# Reading a minibinder's interface with MraZ, mutation by mutation

The surface to be covered lies on the transcriptional regulator MraZ from Candidatus Marinimicrobia. It takes in one face of a helix, neighbouring strands and several loops, and it mixes charged, polar and hydrophobic side chains. The binder is a 66-residue minibinder.

Target sequence: MTPEPNSFLGEYRYTIDEKGRVNVPAPFRKVLHPANNRTFVISKSIAKDKCLVAMPFEEWSLFEENLTRKLLRMNPIDQKWLRDLTRYATICRYDSQGRITIPKSLLEVAGLTNDAVIIGMLKQIEIWDPGELDKKSSDDEKLTEEQLAALAEKIVL

Starting binder: SDAPLSDADYRFYSRAFRGLASAKANGRDDLIAVVKDMLRAQLREHPEFFRKRFREHPEWRRDLFG

This is the structural model for those sequences.
């Protein structure tokens, strides 16, 4: 018997209403620990992709702990990077209908208007404008056979 | 309730308390408020669970109420 899913998997498409509300996929809501209380932290992608990244708040908390350990408190570059990352981080709790409200500033950063493609990325979620996702797919940034082989060796499947 | 600690529950609360400590160190008042409210609500629902955990982890109690 397979236990309850503990990873965000799959792709879902929803509309964004005039208040910036968008559904959180029901399978993704089932991933959350009950005490999480429907809480995500949403910020812009750190990989320079034009999308949003959402994590359960306890995963974000671990992410922040790891950053604090790795970044030098006295290093101005590390602190500037941290400010840039955390500036857009917003706590979003989904409502009784399973919808989160994305702040207008985050919608604008990600180019989100009427529709969202929500993609599971194991421990986190990506939220894309469909047009921006299509641009990413059509940029011909394909992994080479060498890169695929190196990745497969790292994963040890 | 006074239900026994599951491994999943322990992992969740351990992450939440470590995250609270980190949020306090970084001055993230919004995260601090959310995590404290959640943990205090869980304490009210499960007082014996947290009494035991605070004996095992005195820093958790300090971070939640300090």
């Amino acid at each position: 018997m397979t236990p309850e899913p503990n990873s965000f998997l799959g792709e879902y498409r929803y509309t964004i209403d005039e208040k910036g509300r968008v559904n959180v996929p029901a399978p993704f809501r089932k991933v959350l620990h009950p005490a999480n209380n429907r809480t995500f932290v949403i910020s812009k992608s750190i990989a320079k992709d034009k999308c949003l990244v959402a994590m359960p708040f306890e995963e974000w908390s671990l992410f922040e702990e790891n950053l604090t350990r790795k970044l030098l408190r006295m290093n101005p570059i590390d602190q500037k990077w941290l400010r840039d990352l955390t500036r857009y981080a917003t706590i979003c709790r989904y409502d009784s209908q399973g919808r989160i409200t994305i702040p207008k500033s985050l919608l604008e950063v990600a180019g989100l208007t009427n529709d969202a493609v929500i993609i599971g990325m194991l421990k986190q979620i990506e939220i894309w404008d469909p047009g921006e996702l299509d641009k990413k797919s059509s940029d011909d940034e394909k992994l080479t056979e060498e890169q695929l082989a190196a990745l497969a060796e790292k994963i040890v499947l | 309730s006074d239900a026994p600690l599951s491994d999943a529950d322990y992992r969740f609360y351990s992450r939440a308390f470590r995250g609270l400590a980190s949020a306090k160190a970084n001055g993230r008042d919004d995260l601090i408020a959310v995590v404290k409210d959640m943990l205090r609500a869980q304490l009210r629902e499960h007082p014996e669970f947290f009494r035991k955990r605070f004996r095992e982890h005195p820093e958790w109690r300090r971070d939640l109420f300090g």

All structures and changes in binding described here are computed predictions, and none has been checked by experiment. Each candidate is made from and compared with the parent, the best design so far. Mutations always refer to the binder.

## Candidate 1: F12H+M38Y

Problem: Is F12H+M38Y predicted to weaken or strengthen the binder's grip?

Solution: Weaken it. The mutations put histidine in the binder's first helix and tyrosine in its second. Neither the starting design nor this candidate settles into a reliable modelled position on the target, so contacts cannot explain the difference.

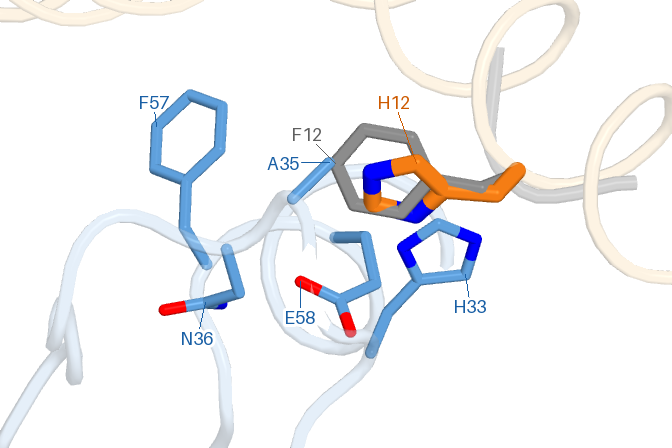
F12H near target His33, Ala35 and Phe57; close-ups show old side chains in gray, new ones in orange and target residues in blue. Dashes in these pictures mark polar contacts in a single prediction; the discussion ignores those that don't recur across predictions.

## Candidate 2: F12N+V34Y

Problem: What is the computed impact of F12N+V34Y on binding strength?

Solution: It decreases. The first helix trades a ring for a small amide, while the second gains a bulky ring. Docking remains uncertain, leaving no contacts to interpret, and the starting design stays the parent.

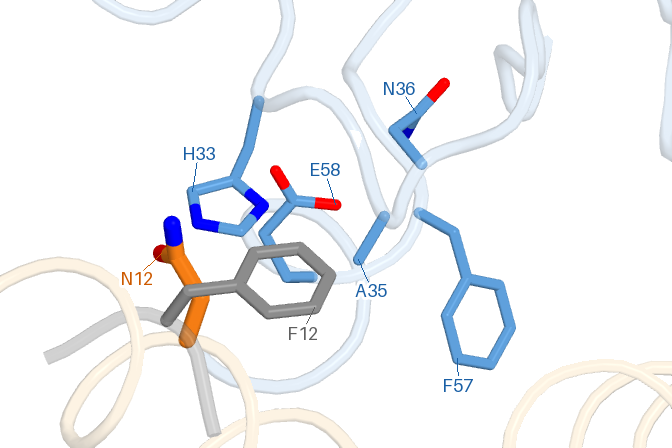
F12N beside target His33, Asn36 and Phe57.

## Candidate 3: M38N

Problem: Should M38N be considered a downgrade from the parent?

Solution: No, it is a large predicted upgrade and becomes the parent. With methionine at this second-helix position, the binder had no dependable placement. Now its Asn38 hydrogen-bonds to the target's Asn36 backbone and to Asn37, Thr39 and Arg93, while resting against Asn37 and Phe57. A short amide can both donate and accept hydrogen bonds, which probably suits this polar pocket.

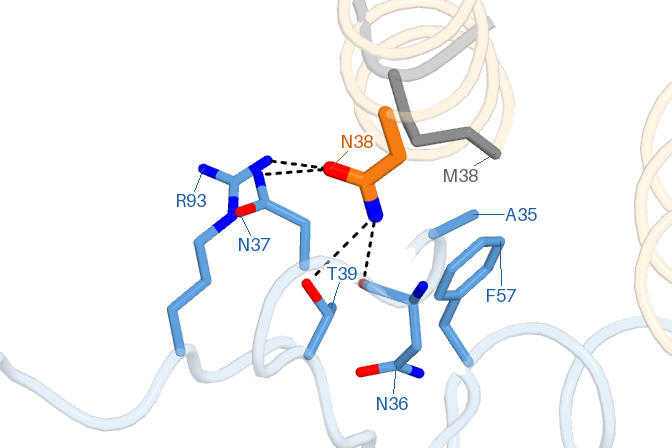
M38N among target Asn36, Asn37, Thr39, Phe57 and Arg93.

## Candidate 4: R11Y+R28M

Problem: What does R11Y+R28M do to modelled binding?

Solution: It impairs binding. On the first helix, Arg11 had no lasting contact, whereas Tyr11 lies against target Pro5 and Glu59 and hydrogen-bonds to the latter. In the binder's loop, however, Arg28's salt bridge with target Glu64 gives way to a glancing methionine contact. Losing that charge pair may outweigh the gain.

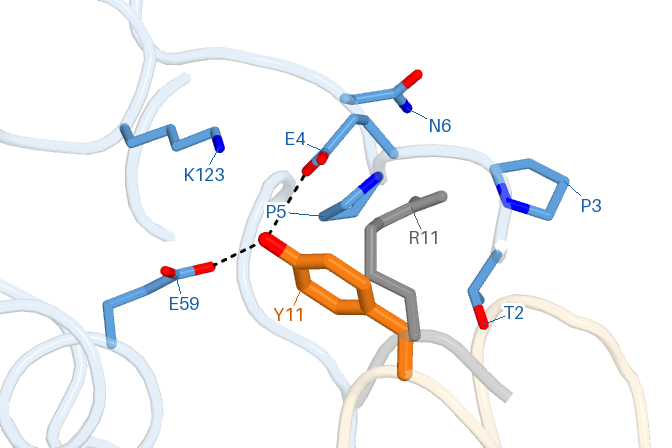
R11Y near target Pro5 and Glu59.

## Candidate 5: A8N+Y13F

Problem: Does A8N+Y13F weaken or strengthen the predicted grip?

Solution: It weakens it greatly. In the first helix, position 8 still only grazes target His33, and position 13 still leans on target Ala35. Binder Arg18 stops packing against target Glu65, but these modest changes do not account for so large a drop.

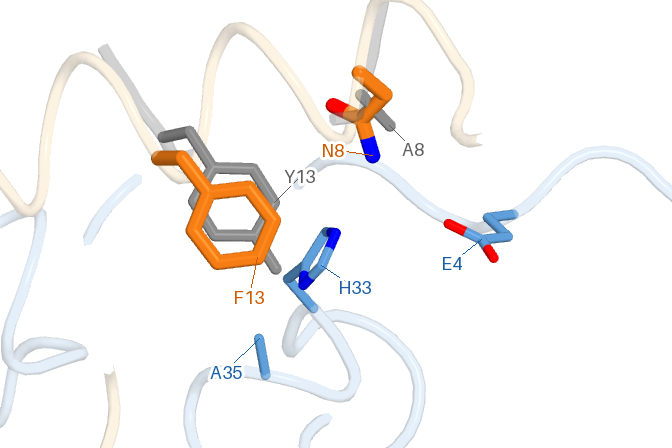
Y13F and A8N with target Glu4, His33 and Ala35.

## Candidate 6: D37E+A41I

Problem: How is D37E+A41I expected to affect binding strength?

Solution: Binding strength increases, and both second-helix mutations are carried forward. Glu37 keeps the salt bridge that Asp37 made with target Arg93, and Ile41 brushes target Asn37, where alanine made no stable contact. The longer acid may reach more comfortably, or isoleucine may add a little surface; the pair cannot be separated.

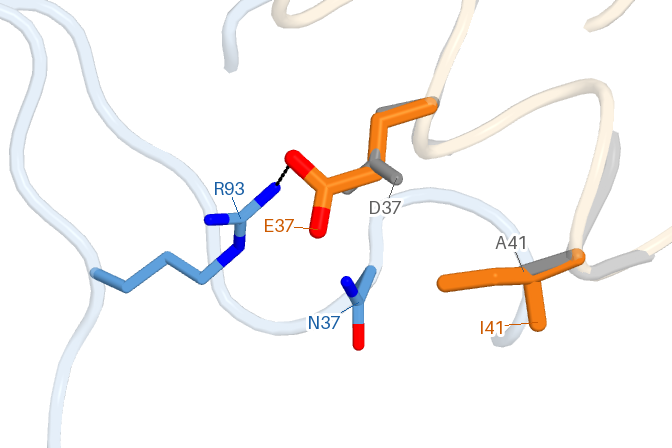
D37E and A41I beside target Asn37 and Arg93.

## Candidate 7: G19Y

Problem: Is G19Y a step down from the parent?

Solution: Yes, a predicted downgrade. Gly19, in the first helix, only skimmed target Ser61, while tyrosine presses against Val41, Phe57, Trp60 and Ser61. Although further contacts appear elsewhere, binder Ser22, Arg28 and Asp30 lose interactions with target Glu65, Glu64 and Ile91, respectively. The ring may shift the binder at its neighbours' expense.

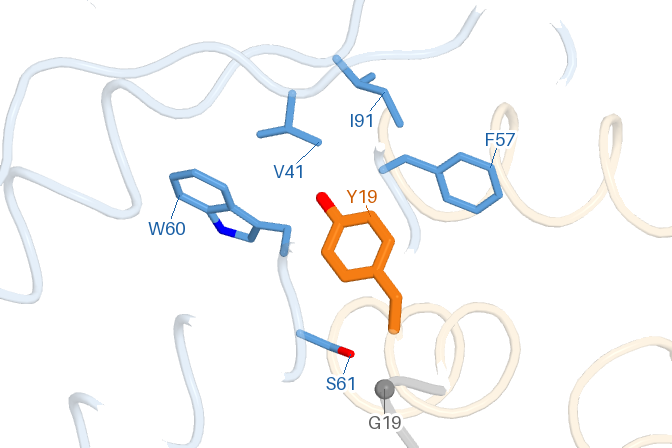
G19Y against target Val41, Phe57, Trp60 and Ser61.

## Candidate 8: F12W+R18K

Problem: What effect does F12W+R18K have on computed binding?

Solution: It impairs binding. Like Phe12, the binder's Trp12 contacts target His33, Ala35, Asn36, Phe57 and Glu58, and it adds a hydrogen bond to Glu58. Further along the first helix, Lys18 preserves the salt bridge with target Glu65. Binder Arg15 and Leu31 each lose a packing contact, but no clear cause emerges.

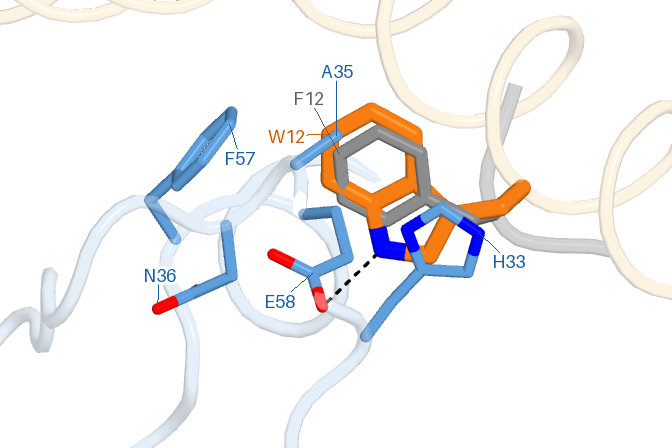
F12W among target His33, Ala35, Asn36, Phe57 and Glu58.

## Candidate 9: R18I

Problem: Is the grip predicted to loosen or tighten with R18I?

Solution: To loosen. Binder Arg18 formed a salt bridge with target Glu65, though it also sat near the like charge of target Arg69. Isoleucine removes both interactions and scarcely reaches Glu65. The attraction was apparently worth more than the repulsion cost.

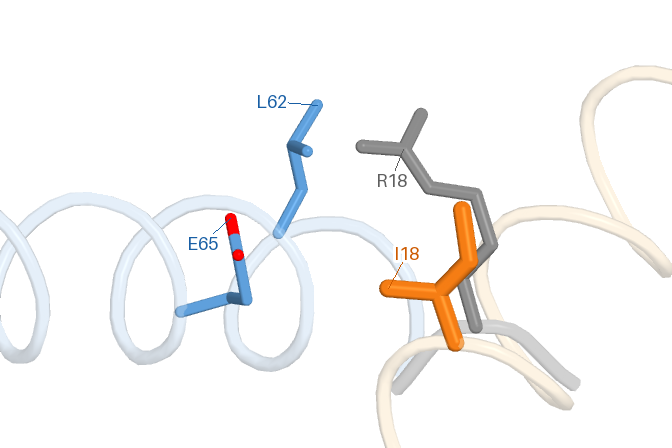
R18I near target Leu62 and Glu65.

## Candidate 10: E37L

Problem: What is the modelled impact of E37L on binding strength?

Solution: It falls sharply. Binder Glu37 paired with target Arg93, whereas leucine finds no consistent partner. The two side chains are similar in size, so the missing negative charge is the likely cause.

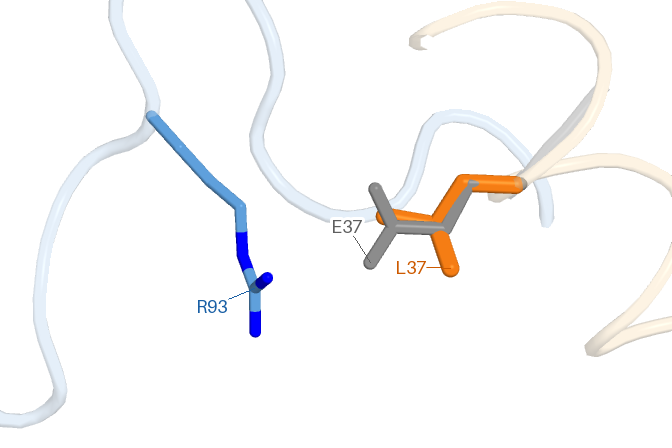
E37L opposite target Arg93.

## Candidate 11: F12Y+S22T

Problem: Would F12Y+S22T count as a downgrade?

Solution: Yes, it is predicted to bind less well. Binder Tyr12 retains phenylalanine's contacts and adds a hydrogen bond to the target's Ala35 backbone. Thr22, also on the first helix, has only slight contact with target Glu65, against which serine had packed. Either mutation could be responsible, but an extra hydrogen bond again fails to bring a net gain.

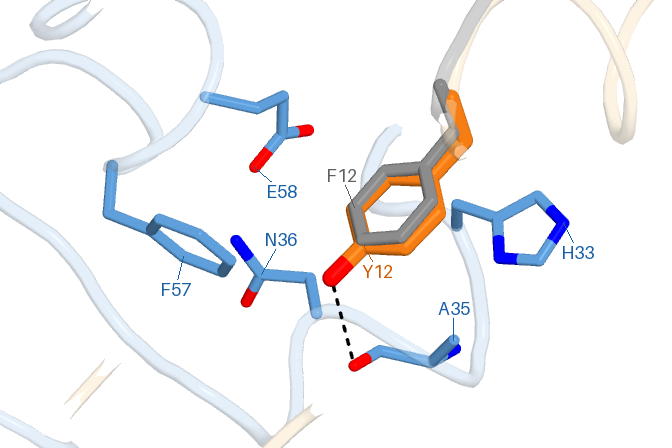
F12Y beside target Ala35, Asn36 and Phe57.

## Candidate 12: R18Y+V35Y

Problem: What is R18Y+V35Y expected to do to binding?

Solution: It impairs binding severely, and the model can no longer place the binder reliably. In the parent, Arg18 paired with target Glu65 and the second helix's Val35 sat against target Phe57. Lost charge and crowding at Phe57 are both plausible causes.

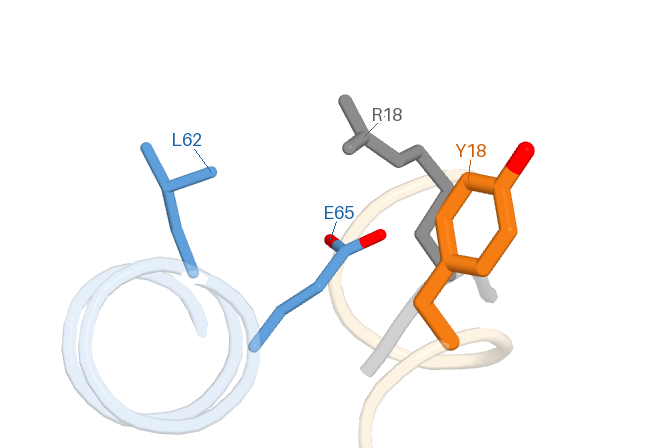
R18Y near target Leu62 and Glu65.

## Candidate 13: R15G+L31Y

Problem: Does R15G+L31Y weaken or strengthen the modelled grip?

Solution: It strengthens it, making this the new parent. On the first helix, Arg15 touched target Leu62 and formed a salt bridge with Glu59, close to the like charge of Lys123. Gly15 instead makes a backbone hydrogen bond to target Ser61, and binder Arg11 takes over the Glu59 and Leu62 contacts. On the second helix, Tyr31 meets target Ile91, whereas leucine met Trp60. Glycine may let the helix sit closer, though the credit belongs to the pair.

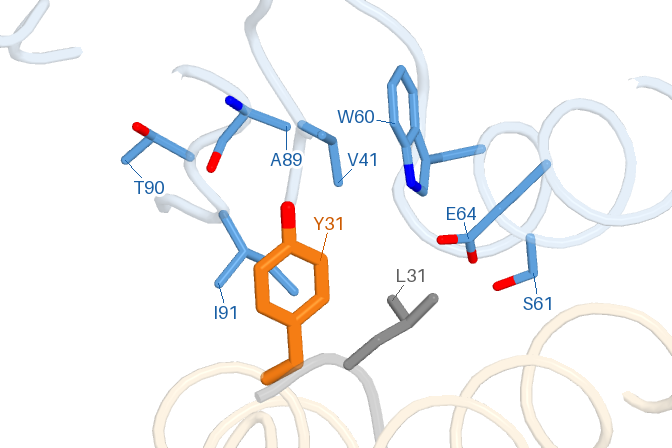
L31Y near target Trp60 and Ile91.

## Candidate 14: N38Y

Problem: How does N38Y change the predicted binding strength?

Solution: It decreases steeply. Binder Asn38 was hydrogen-bonded to target Asn36, Asn37, Thr39 and Arg93; with tyrosine, no trustworthy docked position remains. The ring is probably too large for this pocket and cannot reproduce the amide's bonds.

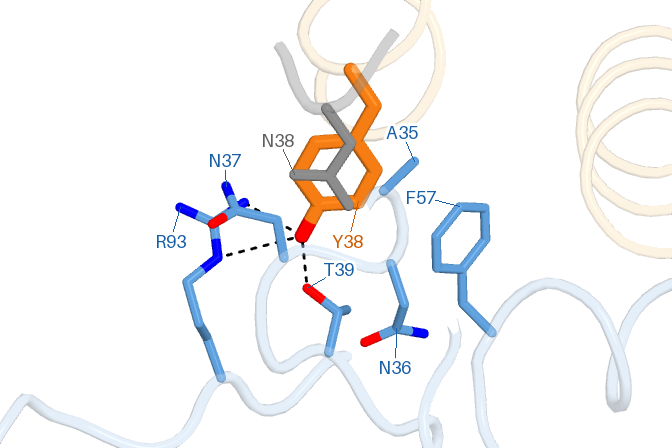
N38Y with target Asn36, Asn37, Thr39 and Arg93.

## Candidate 15: A8R+Y31L

Problem: Should A8R+Y31L be regarded as a downgrade from the parent?

Solution: Yes, according to the prediction. Binder Ala8 rested on target Pro5, while Arg8 contacts target His33 and hydrogen-bonds to the backbone of target Val31 and Leu32. Binder Leu31 still meets target Ile91. The bond from binder Gly15 to target Ser61 disappears, however, hinting that the first helix has shifted.

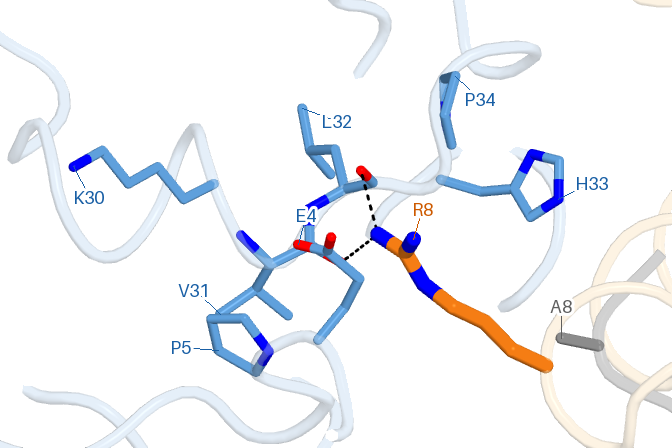
A8R near target Pro5, Val31, Leu32 and His33.

## Candidate 16: G15F

Problem: What does G15F do to binding in the model?

Solution: It impairs binding greatly. Binder Phe15 keeps the backbone bond to target Ser61 and adds contacts with Glu58 and Leu62, but binder Arg11 loses its hold on Leu62. A bulky ring may be hard to accommodate where the two helices come so close.

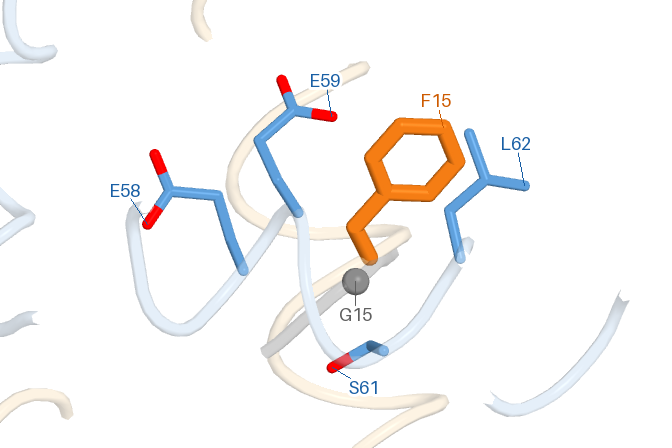
G15F beside target Glu58, Glu59, Ser61 and Leu62.

## Candidate 17: A16D+Q42N

Problem: Is A16D+Q42N expected to weaken or strengthen the grip?

Solution: Weaken it, by a wide margin, and the binder's placement becomes uncertain. Ala16 on the first helix lay against target Phe57, and Gln42 on the second against target Ala35. Forcing a charge against an aromatic face is a plausible cause, although the shorter amide may contribute.

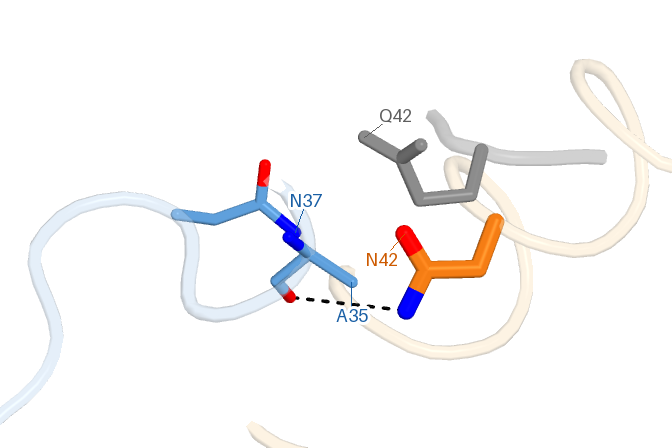
Q42N near target Ala35 and Asn37.

## Candidate 18: R11M+Q42S

Problem: What is the impact of R11M+Q42S on computed binding strength?

Solution: It decreases. Binder Met11 gives up arginine's salt bridge with target Glu59 and only grazes Leu62, while Ser42 hardly reaches target Ala35. Binder Ala8 also leaves target Pro5. These losses seem to outweigh removing a positive charge from beside target Lys123.

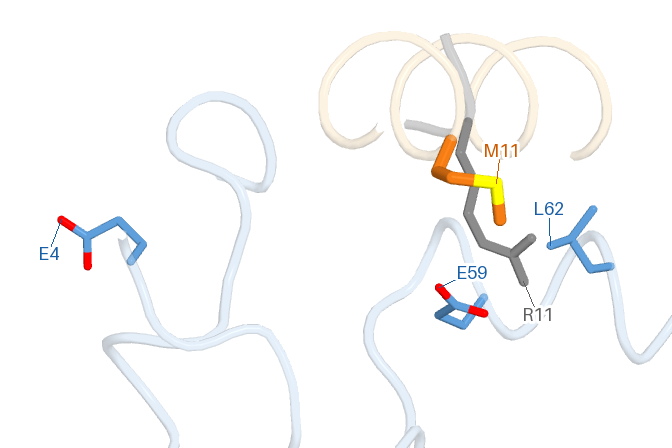
R11M near target Glu4, Glu59 and Leu62.

## Candidate 19: E37Y+N38G

Problem: Is E37Y+N38G a downgrade from the parent?

Solution: Yes, a large predicted downgrade. Binder Tyr37 forfeits the salt bridge with target Arg93 and merely brushes target Asn37, while Gly38 has no side chain to replace asparagine's hydrogen bonds. Both positions suffered when mutated alone, so both losses probably count.

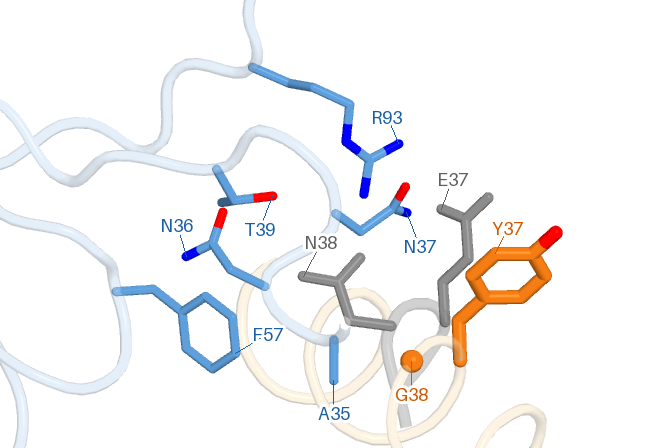
N38G and E37Y with target Asn36, Asn37, Thr39 and Arg93.

## What this target wants from a binder

The best design is candidate 13, carrying R15G+L31Y+D37E+N38 from M38N+A41I. It is predicted to bind far better than the starting design, with a confidently modelled interface.

Final binder: SDAPLSDADYRFYSGAFRGLASAKANGRDDYIAVVKENLRIQLREHPEFFRKRFREHPEWRRDLFG

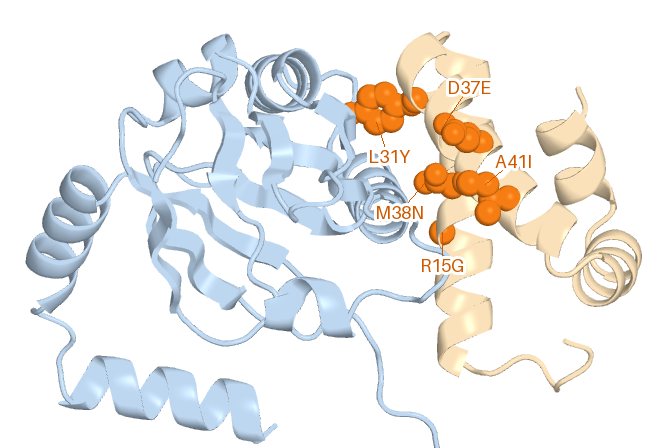
The final complex, with the target in pale blue, the binder in pale orange and side chains that differ from the start as orange spheres.

Above all, the predictions favor a polar anchor on the binder's second helix: asparagine at 38, bonded to target Asn36, Asn37, Thr39 and Arg93, with an acid at 37 to pair with Arg93. Single mutations support both.

They also favor close hydrophobic packing around target Phe57, supplied by binder Phe12, Ala16 and Val35, with Tyr31 and Val34 covering target Ile91. Binder Ala8, Asp9 and Gln42 meet target Pro5, His33 and Ala35 at the rim. The evidence here is less direct, coming from modelled contacts and paired mutations.

Along the target's acidic helix, the favored pattern is arginine at binder positions 11 and 18, facing Glu59 and Glu65, with glycine at 15 and 19.

The changes to avoid are rings at binder positions 15, 19 or 38, removal of the charge at 18 or 37, and probably an acid at 16. Extra contacts alone are a poor guide, since several candidates gain them and are still predicted to bind more weakly.